Biochemist: How does a binder grip a greasy helix ending in arginines while also satisfying nearby loops that mix hydrophobic side chains with polar backbone? That is the problem for our 77-residue minibinder against a PEP-CTERM sorting domain-containing protein from Duganella violaceicalia.

The target is: MAATSAQASTIDLTGFTLSGNGGSVSANYGMIVGTTTLSGTVSHITSFDWNFTAADYLPYNDYSYFITTVFGTVNLASVSAVGDYGTTGWRTYHLGGAYSGPLTFGVTDLIDHSLQSKLEIRNLISDVPEPETYGMLLAGLALVGAIARRRARTA

The starting binder is: MKSFADLSLKEQVDRFKAFVREVVEDSTNREKMLEDVEKAGDDEEFYKLMERFMRHVAGSDDPKARKALKEFIKELQ

Here is the predicted structure of the unmutated complex.
């Protein structure tokens, strides 16, 4: 008897687009500095590892974030959160679901071009959803569509 | 028993908010999602947001979240 388990894989970050001051990407690692974004399209991601390193001090409150269509902009860390020249170390962010769509990681260096705060990303985990869950989901979405049409007709 | 389809829009929004509170454990993400529900400008926007969130929860690795989604879908019937 073979045990069947859910399969997880990492998203290849080399397909993501860097825009801004600078950074680098490899298959399972991305780094951005200063005012920079790293953007791509993902399928079924459930978590990612991140690490913010402040290269500044207050009131120069550089910060890091990510953007999805489900939760909008979510702040990760800032100089005020880690302290002057501090770091979060590696953390895992759990999305609470499987996200598909555009994904942007960002860092903003508010004033100082010579000292650049950094956001590092790795282990962007994609997990394959179970078939029974998808069948149920499709039925649910069809019902929502029917409810939406019913309300529009009675408007 | 009164089905979800028979609820007023306000009641549907309130029921969906309860579902969001049940499945989103992170307080920042939860509050952001609840704000987006309240900012939906019409019923079309609201139902699109429901669909997007249901898709997200369907992929959760948390069995409690998937069970809550299943129960919510049963209420749509």
């Amino acid at each position: 008897m073979a045990a069947t388990s859910a399969q997880a894989s990492t998203i290849d970050l080399t397909g993501f687009t860097l825009s801004g001051n600078g950074g680098s990407v490899s298959a399972n690692y991305g780094m951005i500095v200063g005012t920079t974004t790293l953007s791509g399209t993902v399928s079924h991601i459930t978590s990612f590892d991140w690490n913010f390193t402040a290269a500044d001090y207050l009131p120069y409150n550089d910060y890091s974030y990510f953007i999805t269509t489900v939760f909008g902009t979510v702040n990760l860390a800032s100089v005020s959160a880690v302290g002057d020249y501090g770091t979060t170390g590696w953390r895992t962010y759990h999305l609470g679901g499987a996200y598909s769509g555009p994904l942007t990681f960002g860092v903003t260096d508010l004033i100082d071009h010579s000292l650049q705060s950094k956001l590092e990303i790795r282990n962007l985990i994609s997990d394959v959803p179970e078939p029974e869950t998808y069948g149920m989901l499709l039925a649910g979405l069809a019902l929502v569509g029917a409810i939406a049409r019913r309300r529009a007709r009675t408007a | 028993m009164k089905s979800f389809a028979d609820l007023s829009l306000k009641e549907q929004v309130d029921r969906f908010k309860a579902f969001v509170r049940e499945v989103v454990e992170d307080s920042t993400n939860r509050e952001k999602m609840l704000e987006d529900v309240e900012k939906a400008g019409d019923d079309e926007e609201f139902y699109k947001l429901m669909e997007r969130f249901m898709r997200h929860v369907a992929g959760s690795d948390d069995p409690k979240a998937r069970k809550a989604l299943k129960e919510f879908i049963k209420e749509l019937q």

Structural biologist: Every structure and outcome here is computed, not measured. Substitutions are always in the binder, and each mutant is compared with the reference, the best design so far.

Biochemist: Give me a call on phenylalanine in place of Glu51 with lysine in place of Arg66: keep, cut, or indifferent?

Structural biologist: Cut; predicted binding worsens. Glu51 rests against target Leu141 and Val144, while Arg66 grazes the same helix. The mutant cannot be placed reliably, so its contacts are unknown.

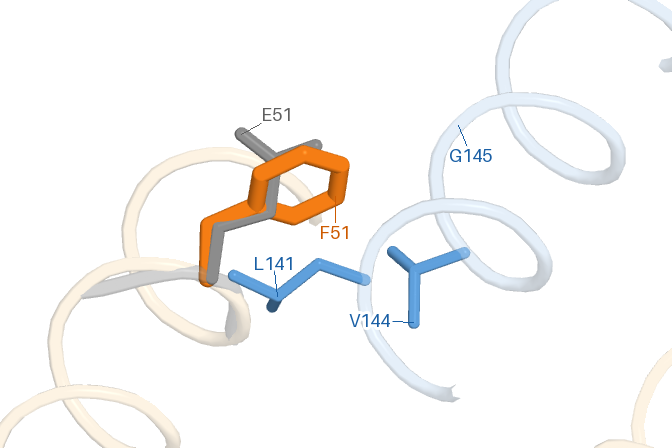
Phenylalanine (orange) in place of Glu51 (gray), with target Leu141, Val144 and Gly145 (blue). Throughout, dashed lines are the polar contacts of just the one model drawn; the text follows the consensus of the predictions, so the two can differ.

Biochemist: What's the likely effect of tyrosine in place of Gln12, aspartate in place of Glu51 and alanine in place of Arg66?

Structural biologist: Likely a loss in predicted binding, with no trustworthy pose. Aspartate may bring its charge too near target Leu141 and Val144.

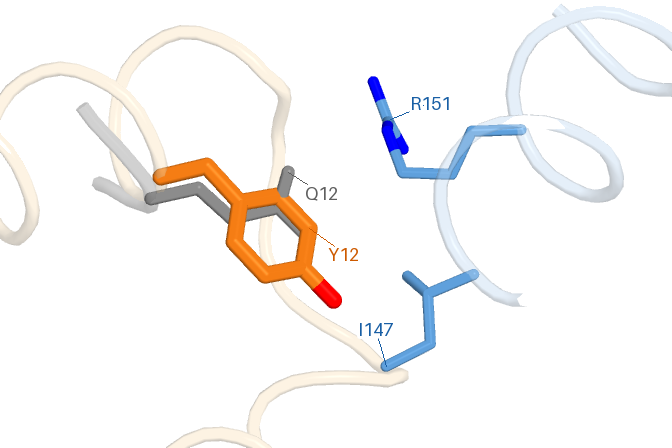
Tyrosine in place of Gln12, with target Ile147 and Arg151.

Biochemist: For my report, what is expected from valine in place of Asp36, lysine in place of Met54 and valine in place of Ile73?

Structural biologist: They are expected to diminish binding. The pose is uncertain, but Met54 covers target Gly140, Leu141 and Val144, probably a poor home for a charge.

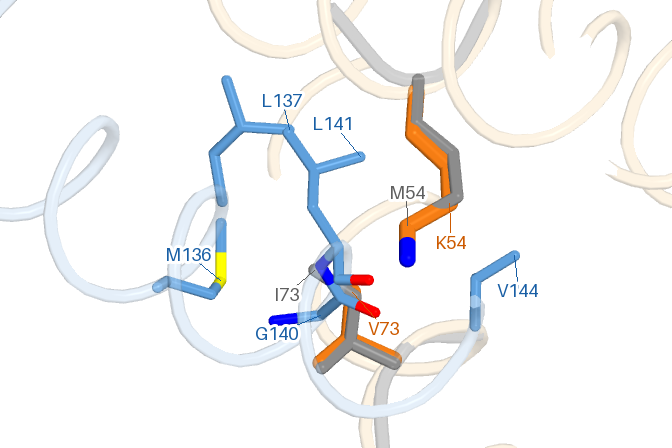
Lysine in place of Met54 and valine in place of Ile73, overlaid on the reference pose, with target Met136, Gly140 and Val144.

Biochemist: Your call on asparagine in place of Asp36, alanine in place of Glu51 and aspartate in place of Arg52?

Structural biologist: Keep; predicted binding improves greatly, making this the reference. Asp36 and Arg52 hardly reach the target, whereas Asn36 hydrogen-bonds to its Thr69 and Val70 backbone, and Asp52 to Thr69. An amide can donate hydrogen bonds that a carboxylate cannot. Ala51 gives up packing but removes a charge beside target Leu141, and binder Asn29 and Lys32 gain bonds to target backbone. No single substitution can take the credit.

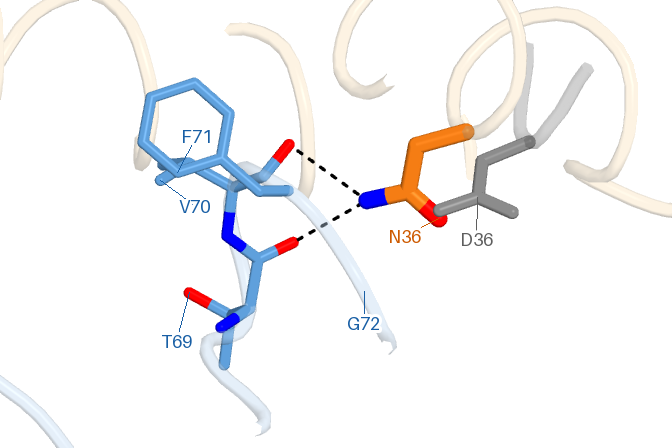
Asparagine in place of Asp36, with target Thr69, Val70 and Phe71.

Biochemist: What's likely with valine in place of Asp52, leucine in place of Gly59 and arginine in place of Lys70?

Structural biologist: A large predicted loss, without a dependable pose. Valine cannot keep the hydrogen bond to target Thr69, and leucine may crowd target Ala98 and Pro129.

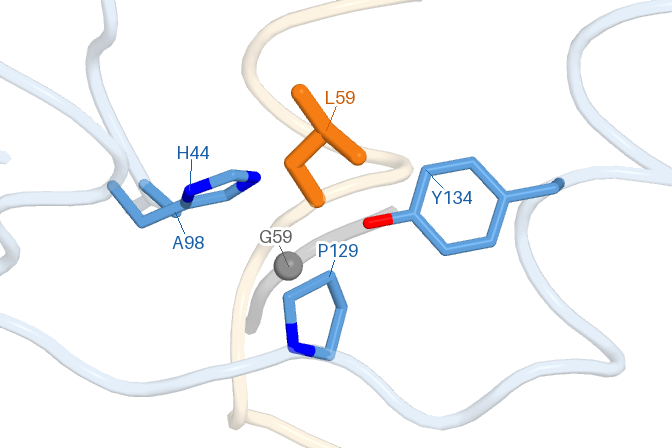
Leucine in place of Gly59, with target Ala98 and Pro129.

Biochemist: Briefly, what should I expect from aspartate in place of Asn36, arginine in place of Lys70 and leucine in place of Ile73?

Structural biologist: Expect sharply diminished binding. No clear pose emerges, but aspartate removes the donor facing target Thr69 and Val70, and the other substitutions could disturb packing on target Met136.

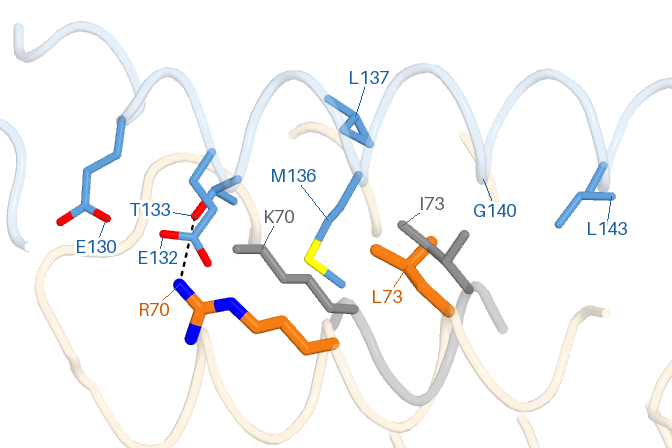
Leucine in place of Ile73 and arginine in place of Lys70, with target Met136 and Gly140.

Biochemist: Keep or cut phenylalanine in place of Leu7, tyrosine in place of Leu49 and lysine in place of Leu76?

Structural biologist: Cut; modelled binding is far worse, and the placement unreliable. Leu76 lies against target Leu143 and Ile147, which plausibly disfavor lysine's charge.

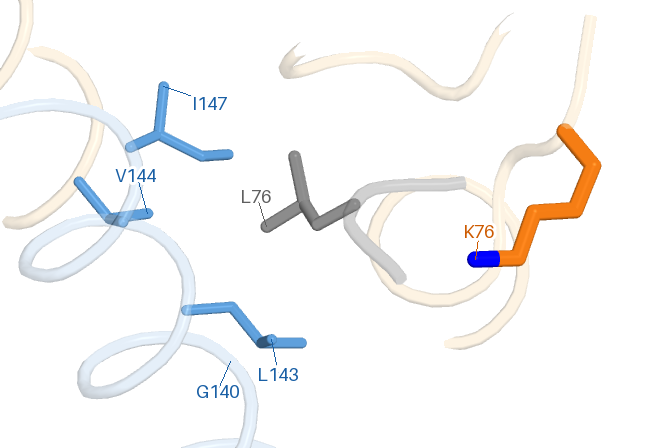
Lysine in place of Leu76, overlaid on the reference pose, with target Leu143 and Ile147.

Biochemist: What's the likely effect of methionine in place of His56 and lysine in place of Asp61?

Structural biologist: A predicted gain, so this becomes the reference. Met56 loses histidine's hydrogen bond to target Leu95, keeps the backbone pairing with Ala98, and adds packing against Val70 and Tyr99, as suits a flexible, nonpolar chain. Asp61 has no steady partner, while Lys61 forms a salt bridge with target Asp127. Either substitution, or both, could be responsible.

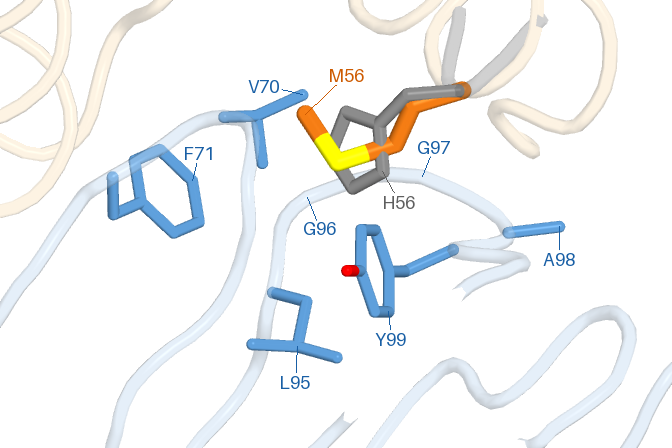
Methionine in place of His56, with target Val70, Phe71, Ala98 and Tyr99.

Biochemist: What is expected from arginine in place of Lys32, isoleucine in place of Met54 and lysine in place of Arg66?

Structural biologist: No real effect on binding is expected. Arg32 adds a hydrogen bond to the target's Phe71 backbone, and Lys66 one to Thr133, but Ile54 only skims the helix that methionine packs against. These may cancel.

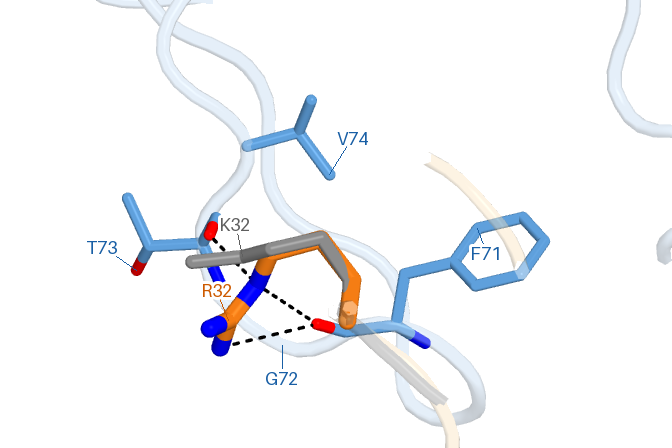
Arginine in place of Lys32, with target Phe71, Thr73 and Val74.

Biochemist: Your call on arginine in place of Leu7 and tyrosine in place of Arg55?

Structural biologist: Indifferent; computed binding is flat. Position 7 holds target Arg151 through its backbone with either side chain. Tyr55 keeps target Leu137 and trades Leu141 for His44.

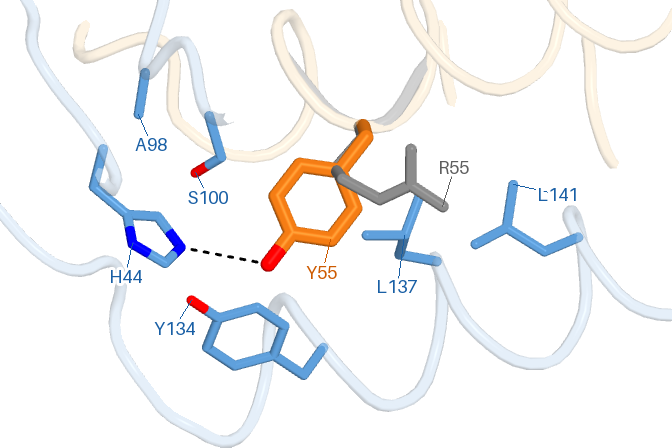
Tyrosine in place of Arg55, with target His44, Leu137 and Leu141.

Biochemist: What's likely with tyrosine in place of Asn36, glutamine in place of Met56 and alanine in place of Leu76?

Structural biologist: A large predicted loss, with no credible pose. Asn36 and Met56 hold the target's loops and Leu76 its helix, so both surfaces may suffer.

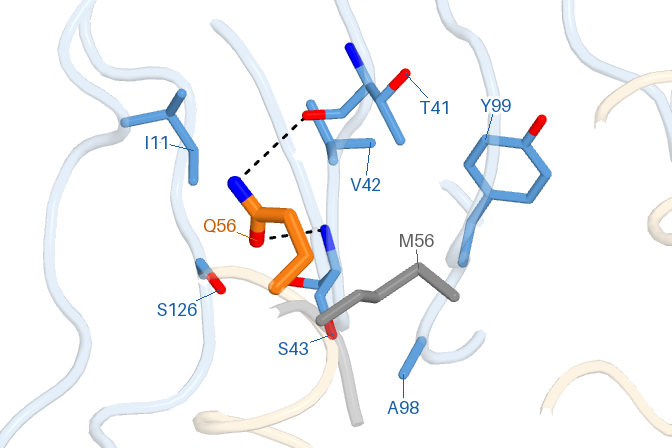
Glutamine in place of Met56, with target Ala98 and Tyr99.

Biochemist: What should I expect from just isoleucine in place of Met54 and lysine in place of Arg66?

Structural biologist: Expect essentially unchanged binding. Ile54 again packs loosely, and Lys66 now pairs with target Glu130. The outcome is alike with or without Arg32, so its extra bond seems to add little.

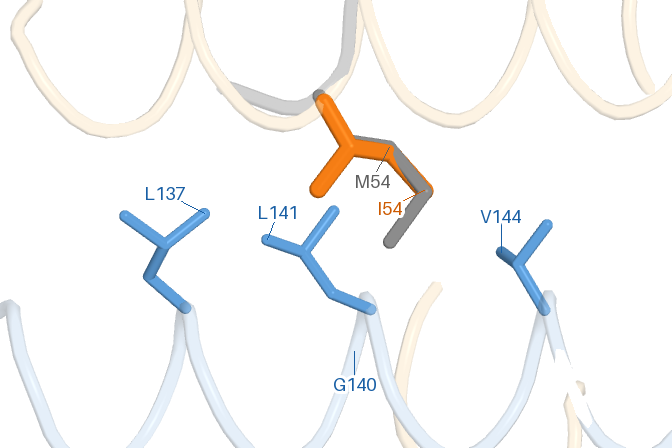
Isoleucine in place of Met54, with target Leu137, Gly140, Leu141 and Val144.

Biochemist: Keep, cut, or indifferent on glycine in place of Ala5 and threonine in place of Arg55?

Structural biologist: Indifferent; predicted binding holds level. Binder positions 4 and 5 release target Ile147, while the Gly5 backbone bonds to target Arg150. Thr55 retains target Leu137 but not Leu141.

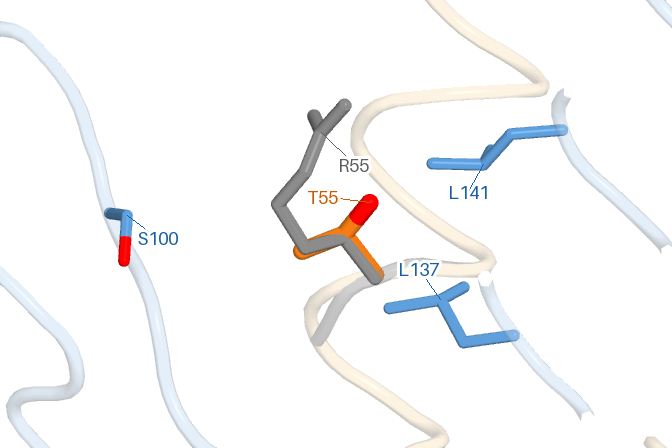
Threonine in place of Arg55, with target Leu137 and Leu141.

Biochemist: What's the likely effect of leucine in place of Asn29, tryptophan in place of Tyr47 and arginine in place of Lys61?

Structural biologist: A loss in modelled binding. Leu29 still packs but forfeits hydrogen bonds to target Tyr93, His94 and Leu95, and Trp47 loses target Val144 and Arg151. Arg61 preserves the salt bridge, so I suspect the other two.

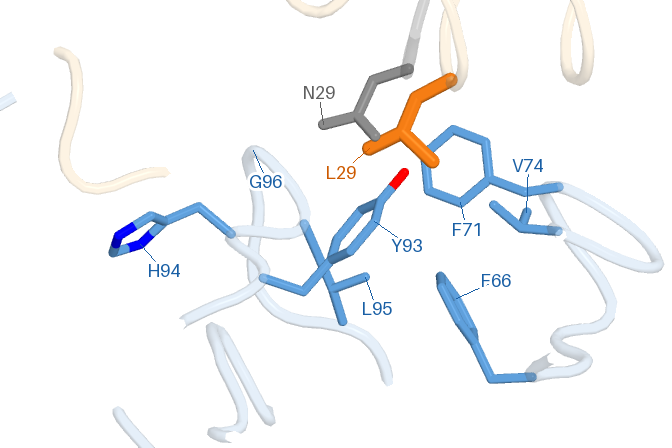
Leucine in place of Asn29, with target Phe71, Tyr93, His94 and Leu95.

Biochemist: In short, what is expected from threonine in place of Asn29 and histidine in place of Ile73?

Structural biologist: They are expected to diminish binding greatly. Thr29 still bonds to target Tyr93 but misses the His94 and Leu95 backbone. His73 gains a bond to target Gly140 yet leaves Met136; a polar ring may suit that surface poorly.

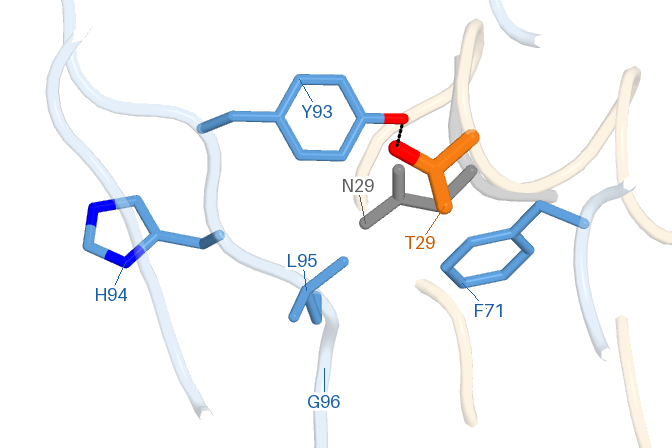
Threonine in place of Asn29, with target Tyr93, His94 and Leu95.

Biochemist: Your call on glutamate in place of Lys32 and phenylalanine in place of Leu76?

Structural biologist: Cut; predicted binding worsens. Glu32 keeps lysine's packing but cannot donate its hydrogen bond to the target's Thr73 backbone. Phe76 retains target Leu143 while shifting from Ile147 to Val144.

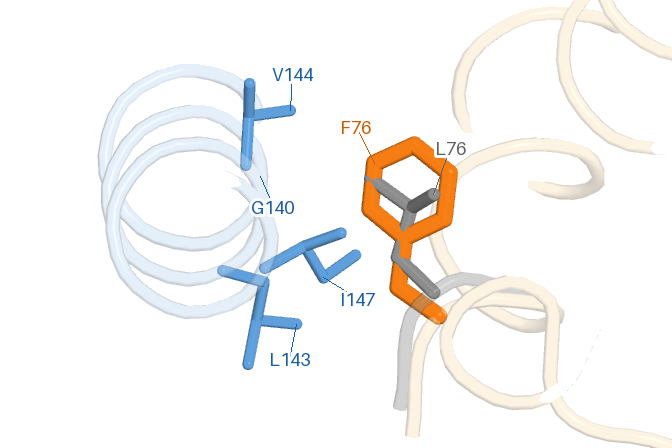
Phenylalanine in place of Leu76, with target Leu143, Val144 and Ile147.

Biochemist: What's likely with lysine in place of Tyr47 and glutamine in place of Leu49?

Structural biologist: A computed loss. Tyrosine spans target Val144, Ile147, Ala148 and Arg151, whereas lysine keeps only Val144. Gln49 also gives up leucine's packing against target Val70.

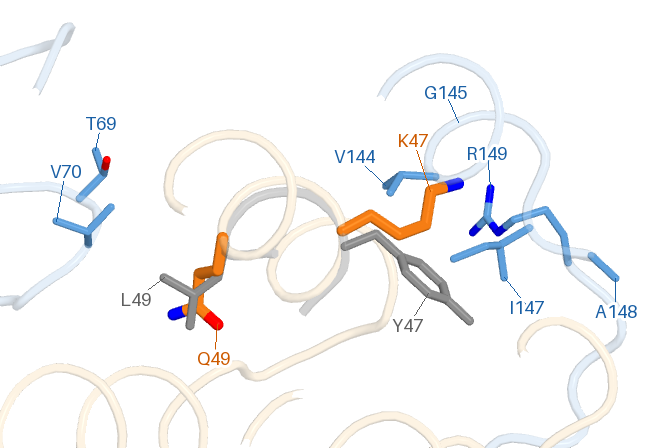
Lysine in place of Tyr47 and glutamine in place of Leu49, with target Val70, Val144 and Ile147.

Biochemist: What is the expected effect of glutamine in place of Lys32 and tryptophan in place of Tyr47?

Structural biologist: Weaker binding is expected. Gln32 drops the hydrogen bond to target Thr73, and Trp47, lacking tyrosine's hydroxyl, drops the one to target Arg151. Either might matter.

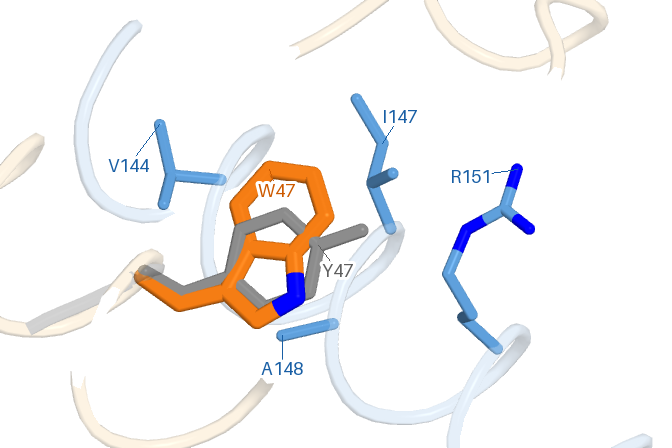
Tryptophan in place of Tyr47, with target Val144, Ile147, Ala148 and Arg151.

Biochemist: Which design comes out best?

Structural biologist: The reference carrying Asn36, Ala51, Asp52, Met56 and Lys61, predicted to bind far better than the start, with a confidently modelled interface.

Its sequence is: MKSFADLSLKEQVDRFKAFVREVVEDSTNREKMLENVEKAGDDEEFYKLMADFMRMVAGSKDPKARKALKEFIKELQ

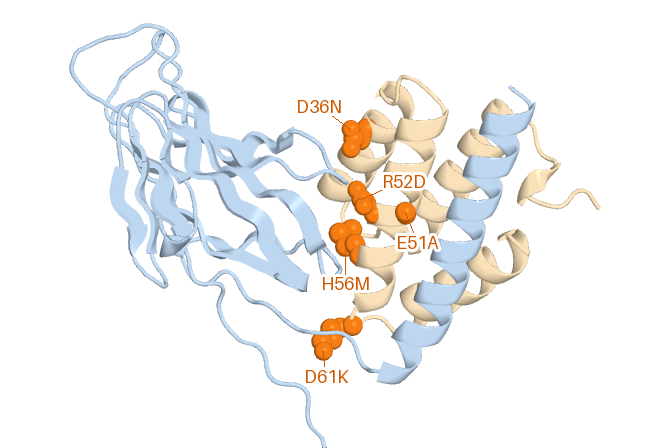
The final complex, with the target pale blue, the binder pale orange and the substituted side chains as orange spheres.

Biochemist: So what does this target want?

Structural biologist: Along its helix, the predictions favor nonpolar side chains at binder positions 54, 73 and 76, with Tyr47 both packing and bonding to target Arg151. At its loops and strands, they favor backbone-binding amides at binder positions 29 and 36, a long positive donor at 32, Asp52 facing target Thr69, methionine at 56 and a positive charge at 61 opposite target Asp127. Position 55 looks tolerant. They disfavor lysine at 54 or 76, tryptophan or lysine at 47, and losing the hydrogen bonds to target backbone. Because the substitutions come in groups, each preference remains an inference.